# Which binder side chains suit an acidic helical face? A round-by-round walk through one minibinder

The surface in question is a helical face of the target, lined with glutamate and aspartate. Greasy patches and two lysines sit at its edges, and the end of the target chain runs alongside. The target is a putative pterin-4-alpha-carbinolamine dehydratase, and the binder is an 80-residue minibinder. All structures and outcomes here were computed; nothing was measured at the bench, so read them as predictions.

Target sequence: MNKSREDLVVQKCVPCEGGIPPLDESQIKGYLPAVPSWELLEKEPKSIQKTFEFKDFEHAIEFVNEVAELAEDEGHHPDILIRWNKVTLTLYTHAIKGLHENDFILAAKIDSLFE

Starting binder: QRPRYRLRAENPATVELLRESFARFGGPSPRTMTVRRLVRIFERAGDPIPAELERLRRNPRLVRVRILDDGTIEVEVLDQ

A model of the two together, with the target as the first chain:
């Protein structure tokens, strides 16, 4: 069943210590509509990725700081790549070497920061 | 229903700093931010932190923030 952004934003990330399989293809397809601008990267370990573009470097850094605050609050952290005025965020769950619901929860919350 | 709070800043600088934050991302309210960031805006302005925000910072929340016409800060809690 497809999730909406609102379905994810109301949730909190939970600790994932491993010991469960990553989301399968059917589950991922249910989450992707909630984060439509994020690209699924099929290369293992699977991840989701989005590039945000800003007016200048200062605006990009300010967004990165907002993402960092959110990530600390949630206990779940993206890979962050900054190239001048572009910020590329990559989400996956290291403990299970793949995608977890947390990755989609955080992506939905990050989209809310940007809107 | 999502909890909503209406906060009045004691220092007018608080609303000014909040408006500057909104402008950086292309527009006026509403804006989504962490409670931690909202608290930091009060702190930068030298404004006492409202009790509602003190409670929210203990269990960090994502909030939607709106500045009303009278300068009141409306805060809607988005997550549990």
């Amino acid at each position: 069943m497809n999730k909406s952004r609102e379905d994810l934003v109301v949730q909190k990330c939970v600790p994932c210590e491993g010991g469960i399989p990553p989301l399968d293809e059917s589950q991922i397809k249910g989450y992707l509509p909630a984060v439509p601008s994020w690209e699924l990267l099929e290369k293992e370990p699977k991840s989701i990725q989005k590039t945000f573009e800003f007016k200048d470097f200062e605006h990009a850094i300010e967004f990165v700081n907002e993402v960092a605050e959110l990530a600390e609050d949630e206990g779940h952290h993206p890979d962050i790549l900054i190239r001048w005025n572009k910020v590329t965020l990559t989400l996956y769950t290291h403990a299970i070497k793949g995608l977890h619901e947390n990755d989609f929860i955080l992506a939905a919350k990050i989209d809310s920061l940007f809107e | 229903q999502r909890p909503r709070y209406r906060l009045r800043a004691e220092n007018p600088a608080t609303v000014e700093l909040l408006r500057e934050s909104f402008a950086r991302f292309g527009g006026p309210s509403p804006r989504t931010m962490t409670v931690r960031r909202l608290v930091r805006i009060f702190e930068r302005a030298g404004d006492p932190i409202p009790a509602e925000l003190e409670r929210l910072r203990r269990n960090p929340r994502l909030v939607r923030v709106r500045i009303l016409d009278d300068g009141t800060i409306e805060v809607e809690v988005l997550d549990q």

On the target, the acidic side chains are E62, E66, E69, D73 and E74, the lysines are K12 and K109, and the greasy spots include V9, V10, L70 and L113. The binder meets them with arginines from its first two helices, a strand (residues 31 to 34), and two loops, one around residue 60 and one at its C-terminal tail. Each round below is judged against the baseline, meaning the best design up to that point.

## Helix 1, the tail and strand 2

Round 1 paired two swaps, R24E/R61Y. The binder's R24, on helix 1, packed against the target's H59 and formed a salt bridge with E62. R61, in a loop, sat near K12, a like charge. The double swap yielded a binder predicted to grip the target far less firmly than the baseline, which stayed as it was. Neither new residue could be placed with confidence. A glutamate facing E62 would probably repel it, but the pair was never separated, so R61Y may share the blame.

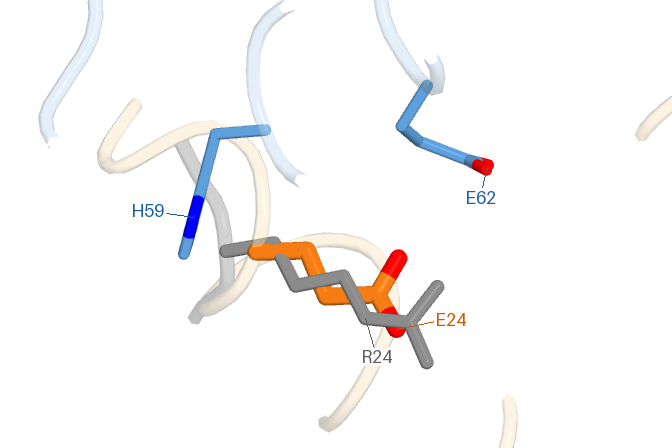
R24E laid onto the earlier design's pose, near target residues H59 and E62 (old side chain gray, new one orange, target blue). Throughout, dashed lines are the polar contacts of just the one model drawn; a bond that most other predictions lack is treated as absent in the text.

Round 2 was L78I, in the C-terminal tail, where L78 packed on the target's V9. L78I: a worse binder, by prediction, so L78 stayed. I78 made only slight contact with V9 and V10, and F25 on helix 1 lost its packing against F63. Both side chains are equally greasy, so the cause may be shape rather than polarity.

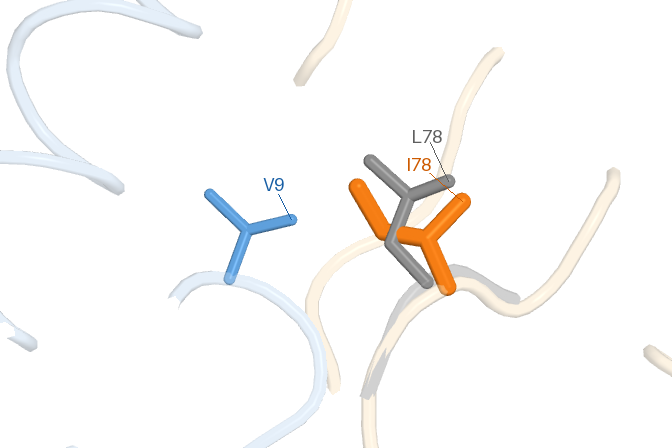
L78I, with target residue V9.

Round 3 was T32V, on strand 2, where T32 packed on the target's S112. For the T32V variant, the predicted binding affinity improved, and V32 went into the baseline. V32 kept S112 and added packing on L113. Trading a hydroxyl for a greasy side chain probably suits a spot beside a leucine.

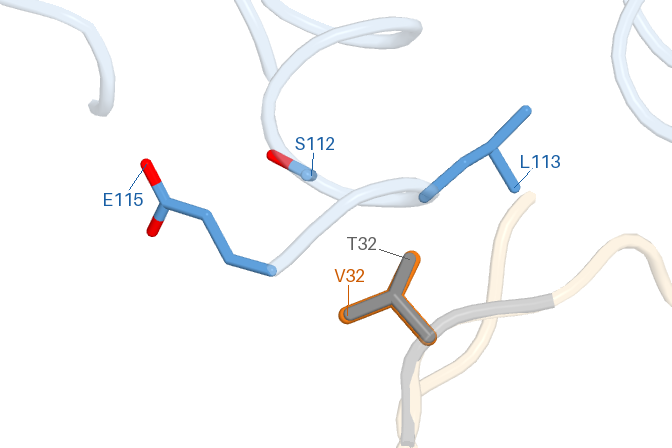
T32V, with target residues S112, L113 and E115.

## Helix 2, strand 2 and the tail

Round 4 was R37Q, on helix 2. R37 packed on the target's E66 and E69 and formed salt bridges with both. The binder was altered by R37Q, and its predicted grip on the target was thereby greatly loosened, so R37 stayed. Q37 had no reliable placement. Glutamine is polar but uncharged, so it cannot replace those salt bridges, which is the likely reason.

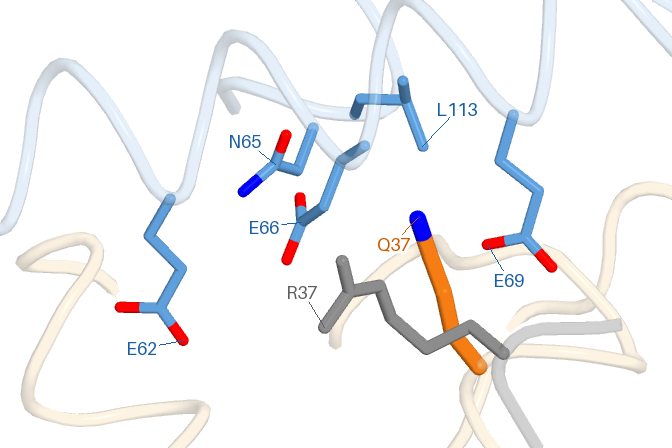
R37Q, with target residues E62, N65, E66, E69 and L113.

Round 5 joined V32F/Q80I. V32 packed on the target's S112 and L113, while Q80, the binder's last residue, shared a backbone-to-backbone hydrogen bond with V10. Here is the model's call for V32F/Q80I: binding is sharply down. The baseline was kept. Neither new side chain settled into a trustworthy position. Phenylalanine may be too large for the spot valine filled, but with two swaps at once that remains a guess.

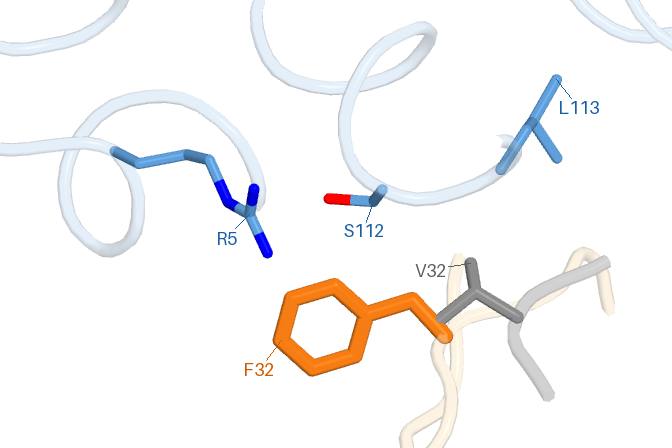
V32F, with target residues R5, S112 and L113.

Round 6 was D79F, in the tail. D79 packed on the target's V10 and K12 and formed salt bridges with K12 and K109, though it also sat near the like-charged E74. D79F yielded a binder that, compared to the baseline, was predicted to grip the target far less firmly, and D79 was retained. F79 could not be placed with confidence. It has no charge to offer two lysines, which probably outweighs any relief from E74.

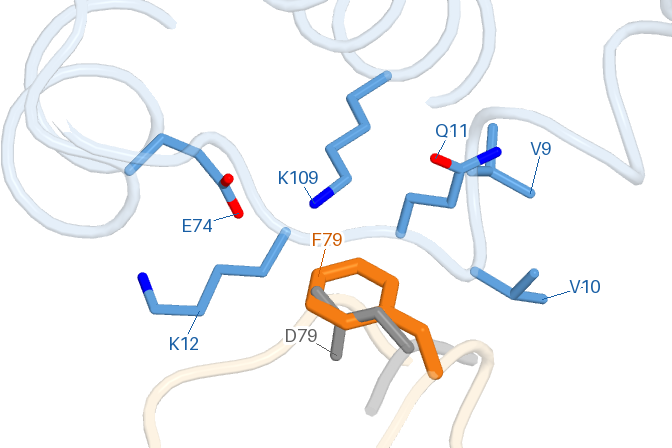
D79F, with target residues V9, V10, Q11, K12, E74 and K109.

## Strand 2, the residue-60 loop and helix 1

Round 7 was R31E, on strand 2, where R31 formed a salt bridge with the target's E66. R31E: a much worse binder, according to the model, and R31 stayed. No dependable position emerged for E31. The swap sets a negative charge toward another negative charge, so repulsion is the likely problem.

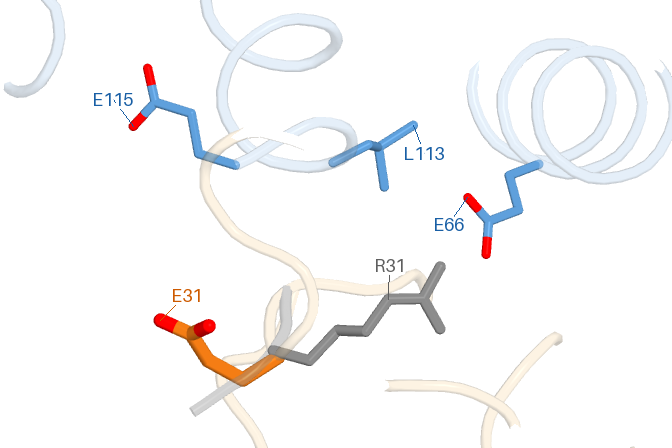
R31E laid onto the earlier design's pose, with target residues E66, L113 and E115.

Round 8 was P60Y, in the loop before strand 3. P60 packed on the target's D73, and its backbone formed a hydrogen bond to K12. For the P60Y variant, the predicted binding affinity declined steeply, so P60 remained. Y60 had no confident placement, and the contacts do not show why tyrosine failed here.

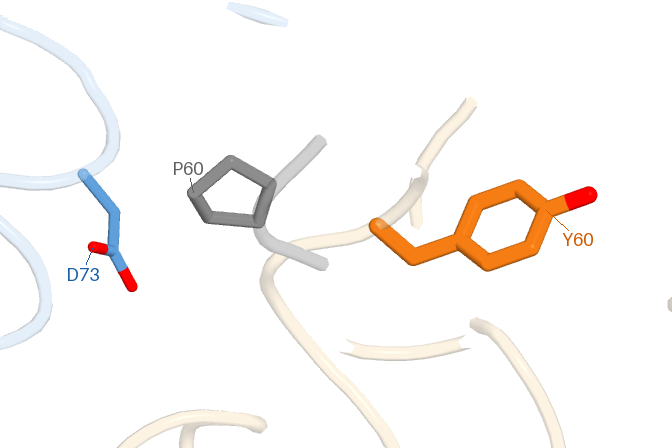
P60Y laid onto the earlier design's pose, with target residue D73.

Round 9 was F25K, on helix 1. In the baseline of that moment, F25 had no steady contact with the target. The binder was altered by F25K, and its predicted grip on the target was thereby tightened, so K25 joined the baseline. The contacts hardly explain it: K25 only brushed the target's F114, and R37 lost its salt bridge with E66. A positive charge near so many acids may help in a general way.

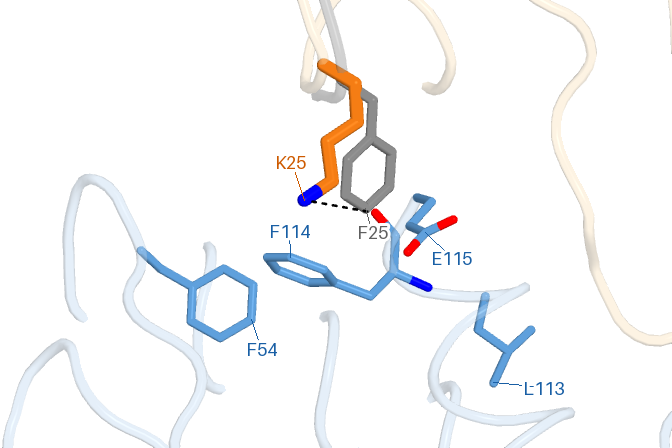
F25K, with target residues F54, L113, F114 and E115.

## The tail, the residue-60 loop and strand 2

Round 10 was Q80M, at the binder's last residue, whose backbone hydrogen-bonded with the backbone of the target's V10. Here is the call for Q80M: predicted binding is flat. The baseline kept Q80. M80 held the same hydrogen bond, while the binder's R2 lost a salt bridge with E6. Since the contact at residue 80 runs through the backbone, the side chain probably matters less.

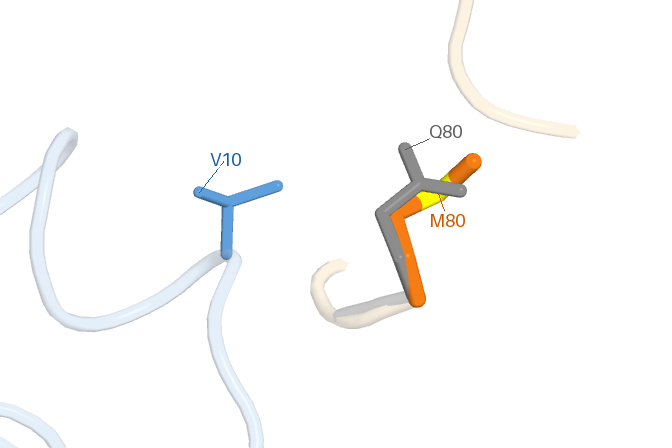
Q80M, with target residue V10.

Round 11 was P60A. P60 still packed on the target's D73 and still had its backbone hydrogen bond to K12. P60A yielded a binder predicted to grip the target far less firmly than the baseline, and P60 stayed. A60 made only a glancing contact with K12. Its neighbors shifted: N59 took up a backbone hydrogen bond to K12, and R61 packed on K12 and hydrogen-bonded to the backbone of D73. Meanwhile D79 lost its salt bridge with K12, and Q80 lost its bond with V10. Those tail losses may have cost more than the loop gained.

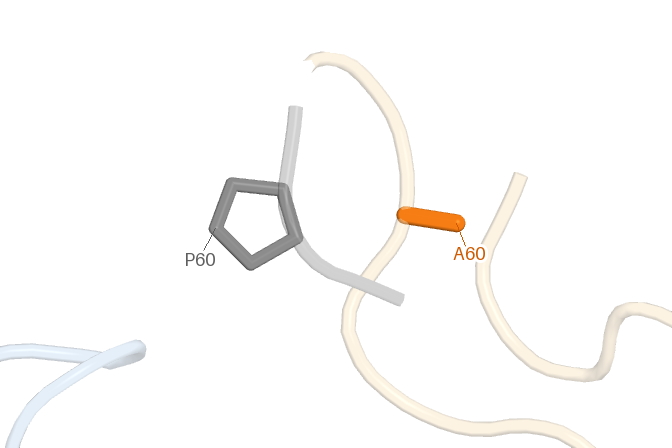
P60A, with the old binder laid onto the new pose and no target residue close enough to be drawn.

Round 12 was T34V, on strand 2, where T34 packed on the target's E69 and L70. T34V: a far worse binder, as modelled, so T34 was kept. V34 had no confident position. The two side chains are similar in size, so losing the polar hydroxyl next to E69 is a plausible cause.

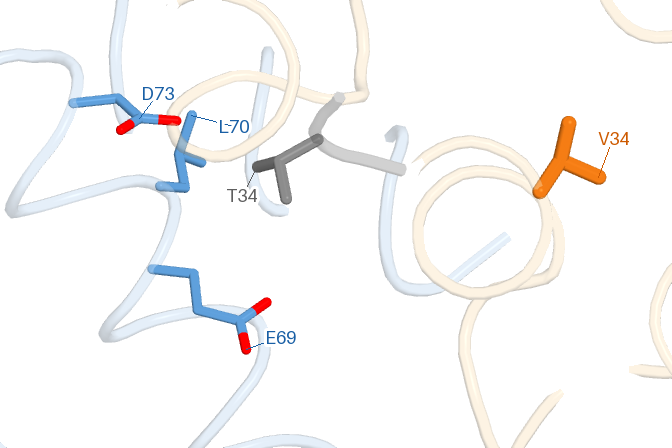
T34V laid onto the earlier design's pose, with target residues E69, L70 and D73.

## Strand 3 and helix 1

Round 13 was R64H, on strand 3. R64 had bridged to E115 in the starting design, but in this baseline it made only faint contact with the target's E6. For the R64H variant, the predicted binding affinity declined sharply, and R64 stayed. H64 had no steady contact. So large a drop is more than that faint contact explains, though histidine is mostly uncharged at neutral pH, and the lost charge may matter.

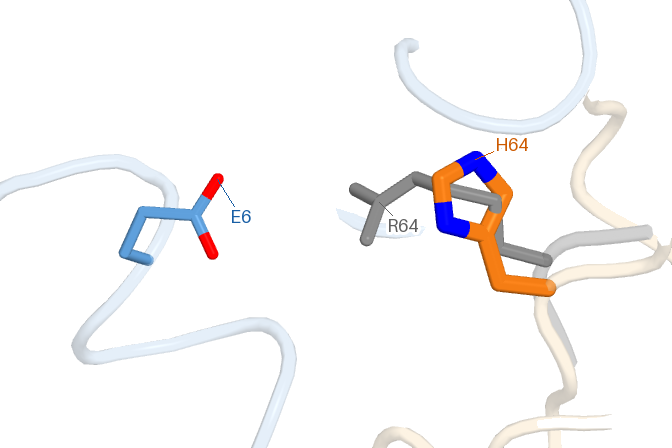
R64H, with target residue E6.

Round 14 was K25Y, on helix 1, where K25 lightly touched the target's F114. The binder was altered by K25Y, and its predicted grip on the target was thereby loosened, so K25 stayed. Yet Y25 made more contacts: it packed on E62 and E66, and hydrogen-bonded to E66 and to the backbone of F63. R37 also regained its salt bridge with E66. The contact list therefore points the wrong way; the loss of lysine's positive charge is one possible reason.

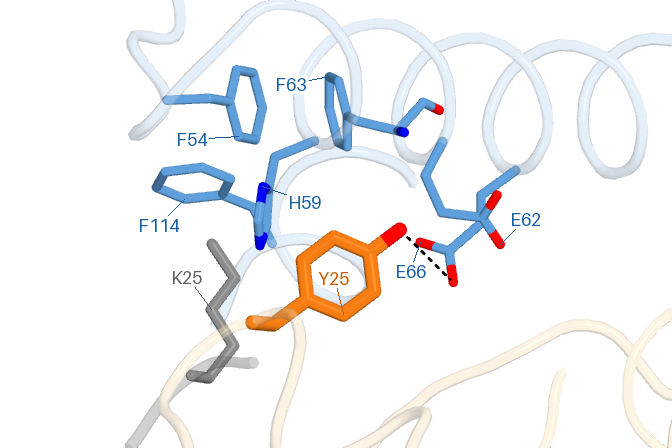
K25Y, with target residues F54, H59, E62, F63, E66 and F114.

Round 15 was R64K, at the strand 3 position that lightly met the target's E6. Here is the call for R64K: binding is flat, by prediction, and the baseline kept R64. K64 had no steady contact with the target. Lysine does preserve the positive charge, which may be what counts here.

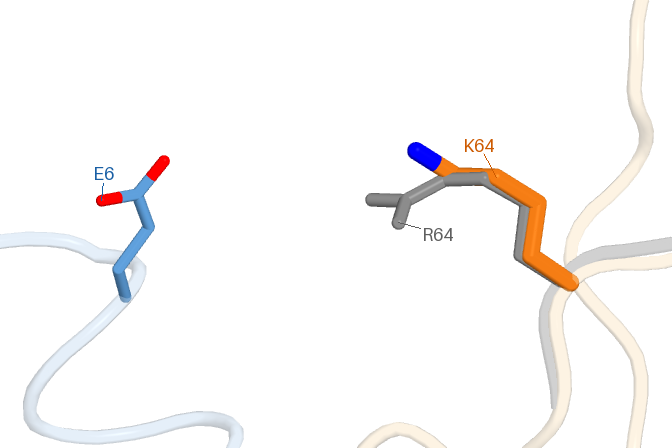
R64K, with target residue E6.

## The N-terminus, the residue-60 loop and strand 2

Round 16 joined P3E/P60A. P3, near the binder's N-terminus, had no steady contact with the target, while P60 packed on D73 and hydrogen-bonded to K12 through its backbone. The pair yielded a binder that, compared to the baseline, was predicted to grip the target more firmly, and both swaps were carried forward. E3 still touched nothing steadily, A60 kept both of P60's contacts, and R37 gained packing on E69. P60A alone had fared badly on this same baseline, so P3E seems to matter alongside it, but P3E was never tested alone and the contacts do not show how it helps.

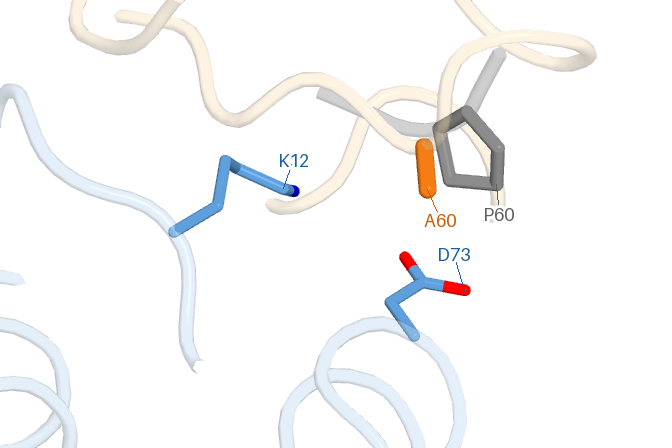
P60A, with target residues K12 and D73.

Round 17 was A60K, at the loop residue that packed on the target's D73 and held K12 through its backbone. A60K: no change in predicted binding, so A60 stayed. K60 kept both contacts. A backbone hydrogen bond can survive a change of side chain, which fits the result.

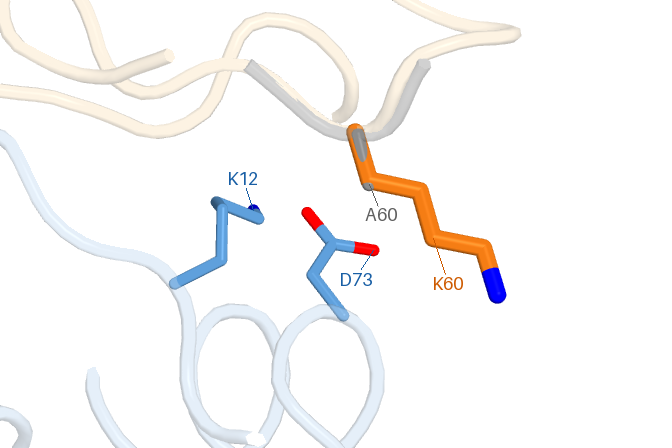
A60K, with target residues K12 and D73.

Round 18 was M33G, on strand 2, where M33 lightly touched the target's L113. For the M33G variant, the predicted binding affinity declined markedly, and M33 was kept. G33 had no confident placement. Glycine removes the whole side chain and adds flexibility, which may disturb the strand.

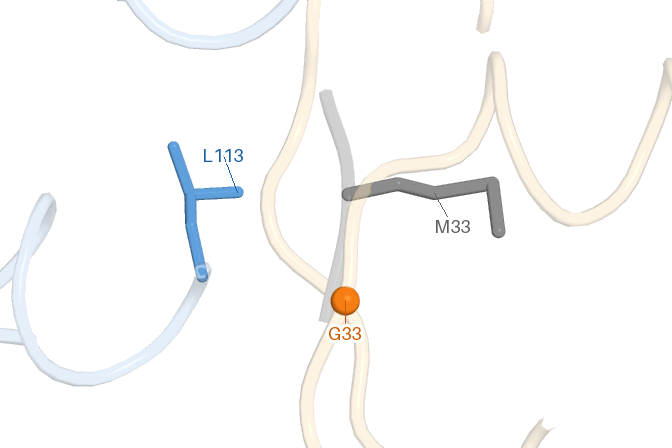
M33G, with target residue L113.

## The finished design

The best design overall was the baseline left by round 16, which carries P3E, F25K, T32V and P60A. It is predicted to bind far better than the starting design.

Final binder: QRERYRLRAENPATVELLRESFARKGGPSPRVMTVRRLVRIFERAGDPIPAELERLRRNARLVRVRILDDGTIEVEVLDQ

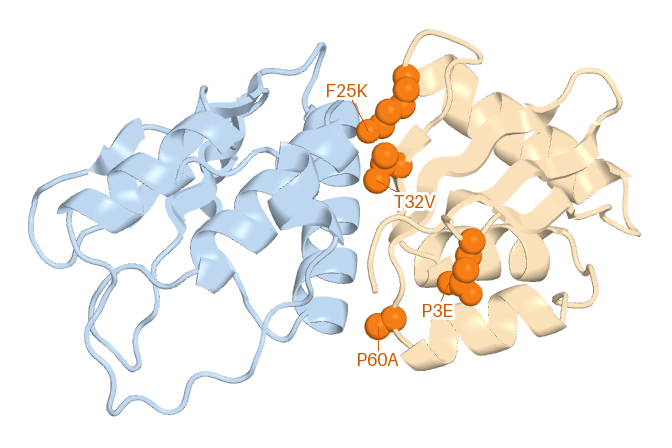
The whole final complex, with the target pale blue, the binder pale orange, and side chains that differ from the start shown as orange spheres.

## What this target wants from a binder

The predictions favor positive charge facing the target's acidic helices. In the final model, R24 and K25 bridge to E62 and E66, R36 to D73, and R37 and R40 to E69. Removing the charge at 37 or reversing it at 31 was predicted to be very costly; reversing it at 24 was too, though only alongside R61Y. Position 25 favored lysine over phenylalanine or tyrosine, and position 64 accepted either arginine or lysine but not histidine.

The tail wants the opposite charge. D79 sits between K12 and K109, and an aromatic there fared badly. Just before it, leucine at 78 suited V9 better than isoleucine did.

Strand 2 needs finer matching. Valine suited position 32, beside S112 and L113, whereas threonine did better than valine at 34, beside E69 and L70. Phenylalanine at 32 looks risky, though it was tested only with Q80I. M33 is best not cut back to glycine.

Position 60 depends on its surroundings: alanine did poorly alone but well with P3E, after which lysine did equally well. The safest course there is to keep the backbone hydrogen bond to K12 and avoid tyrosine. Finally, contact counts can mislead, since tyrosine at 25 touched more of the target and was still predicted to bind less well.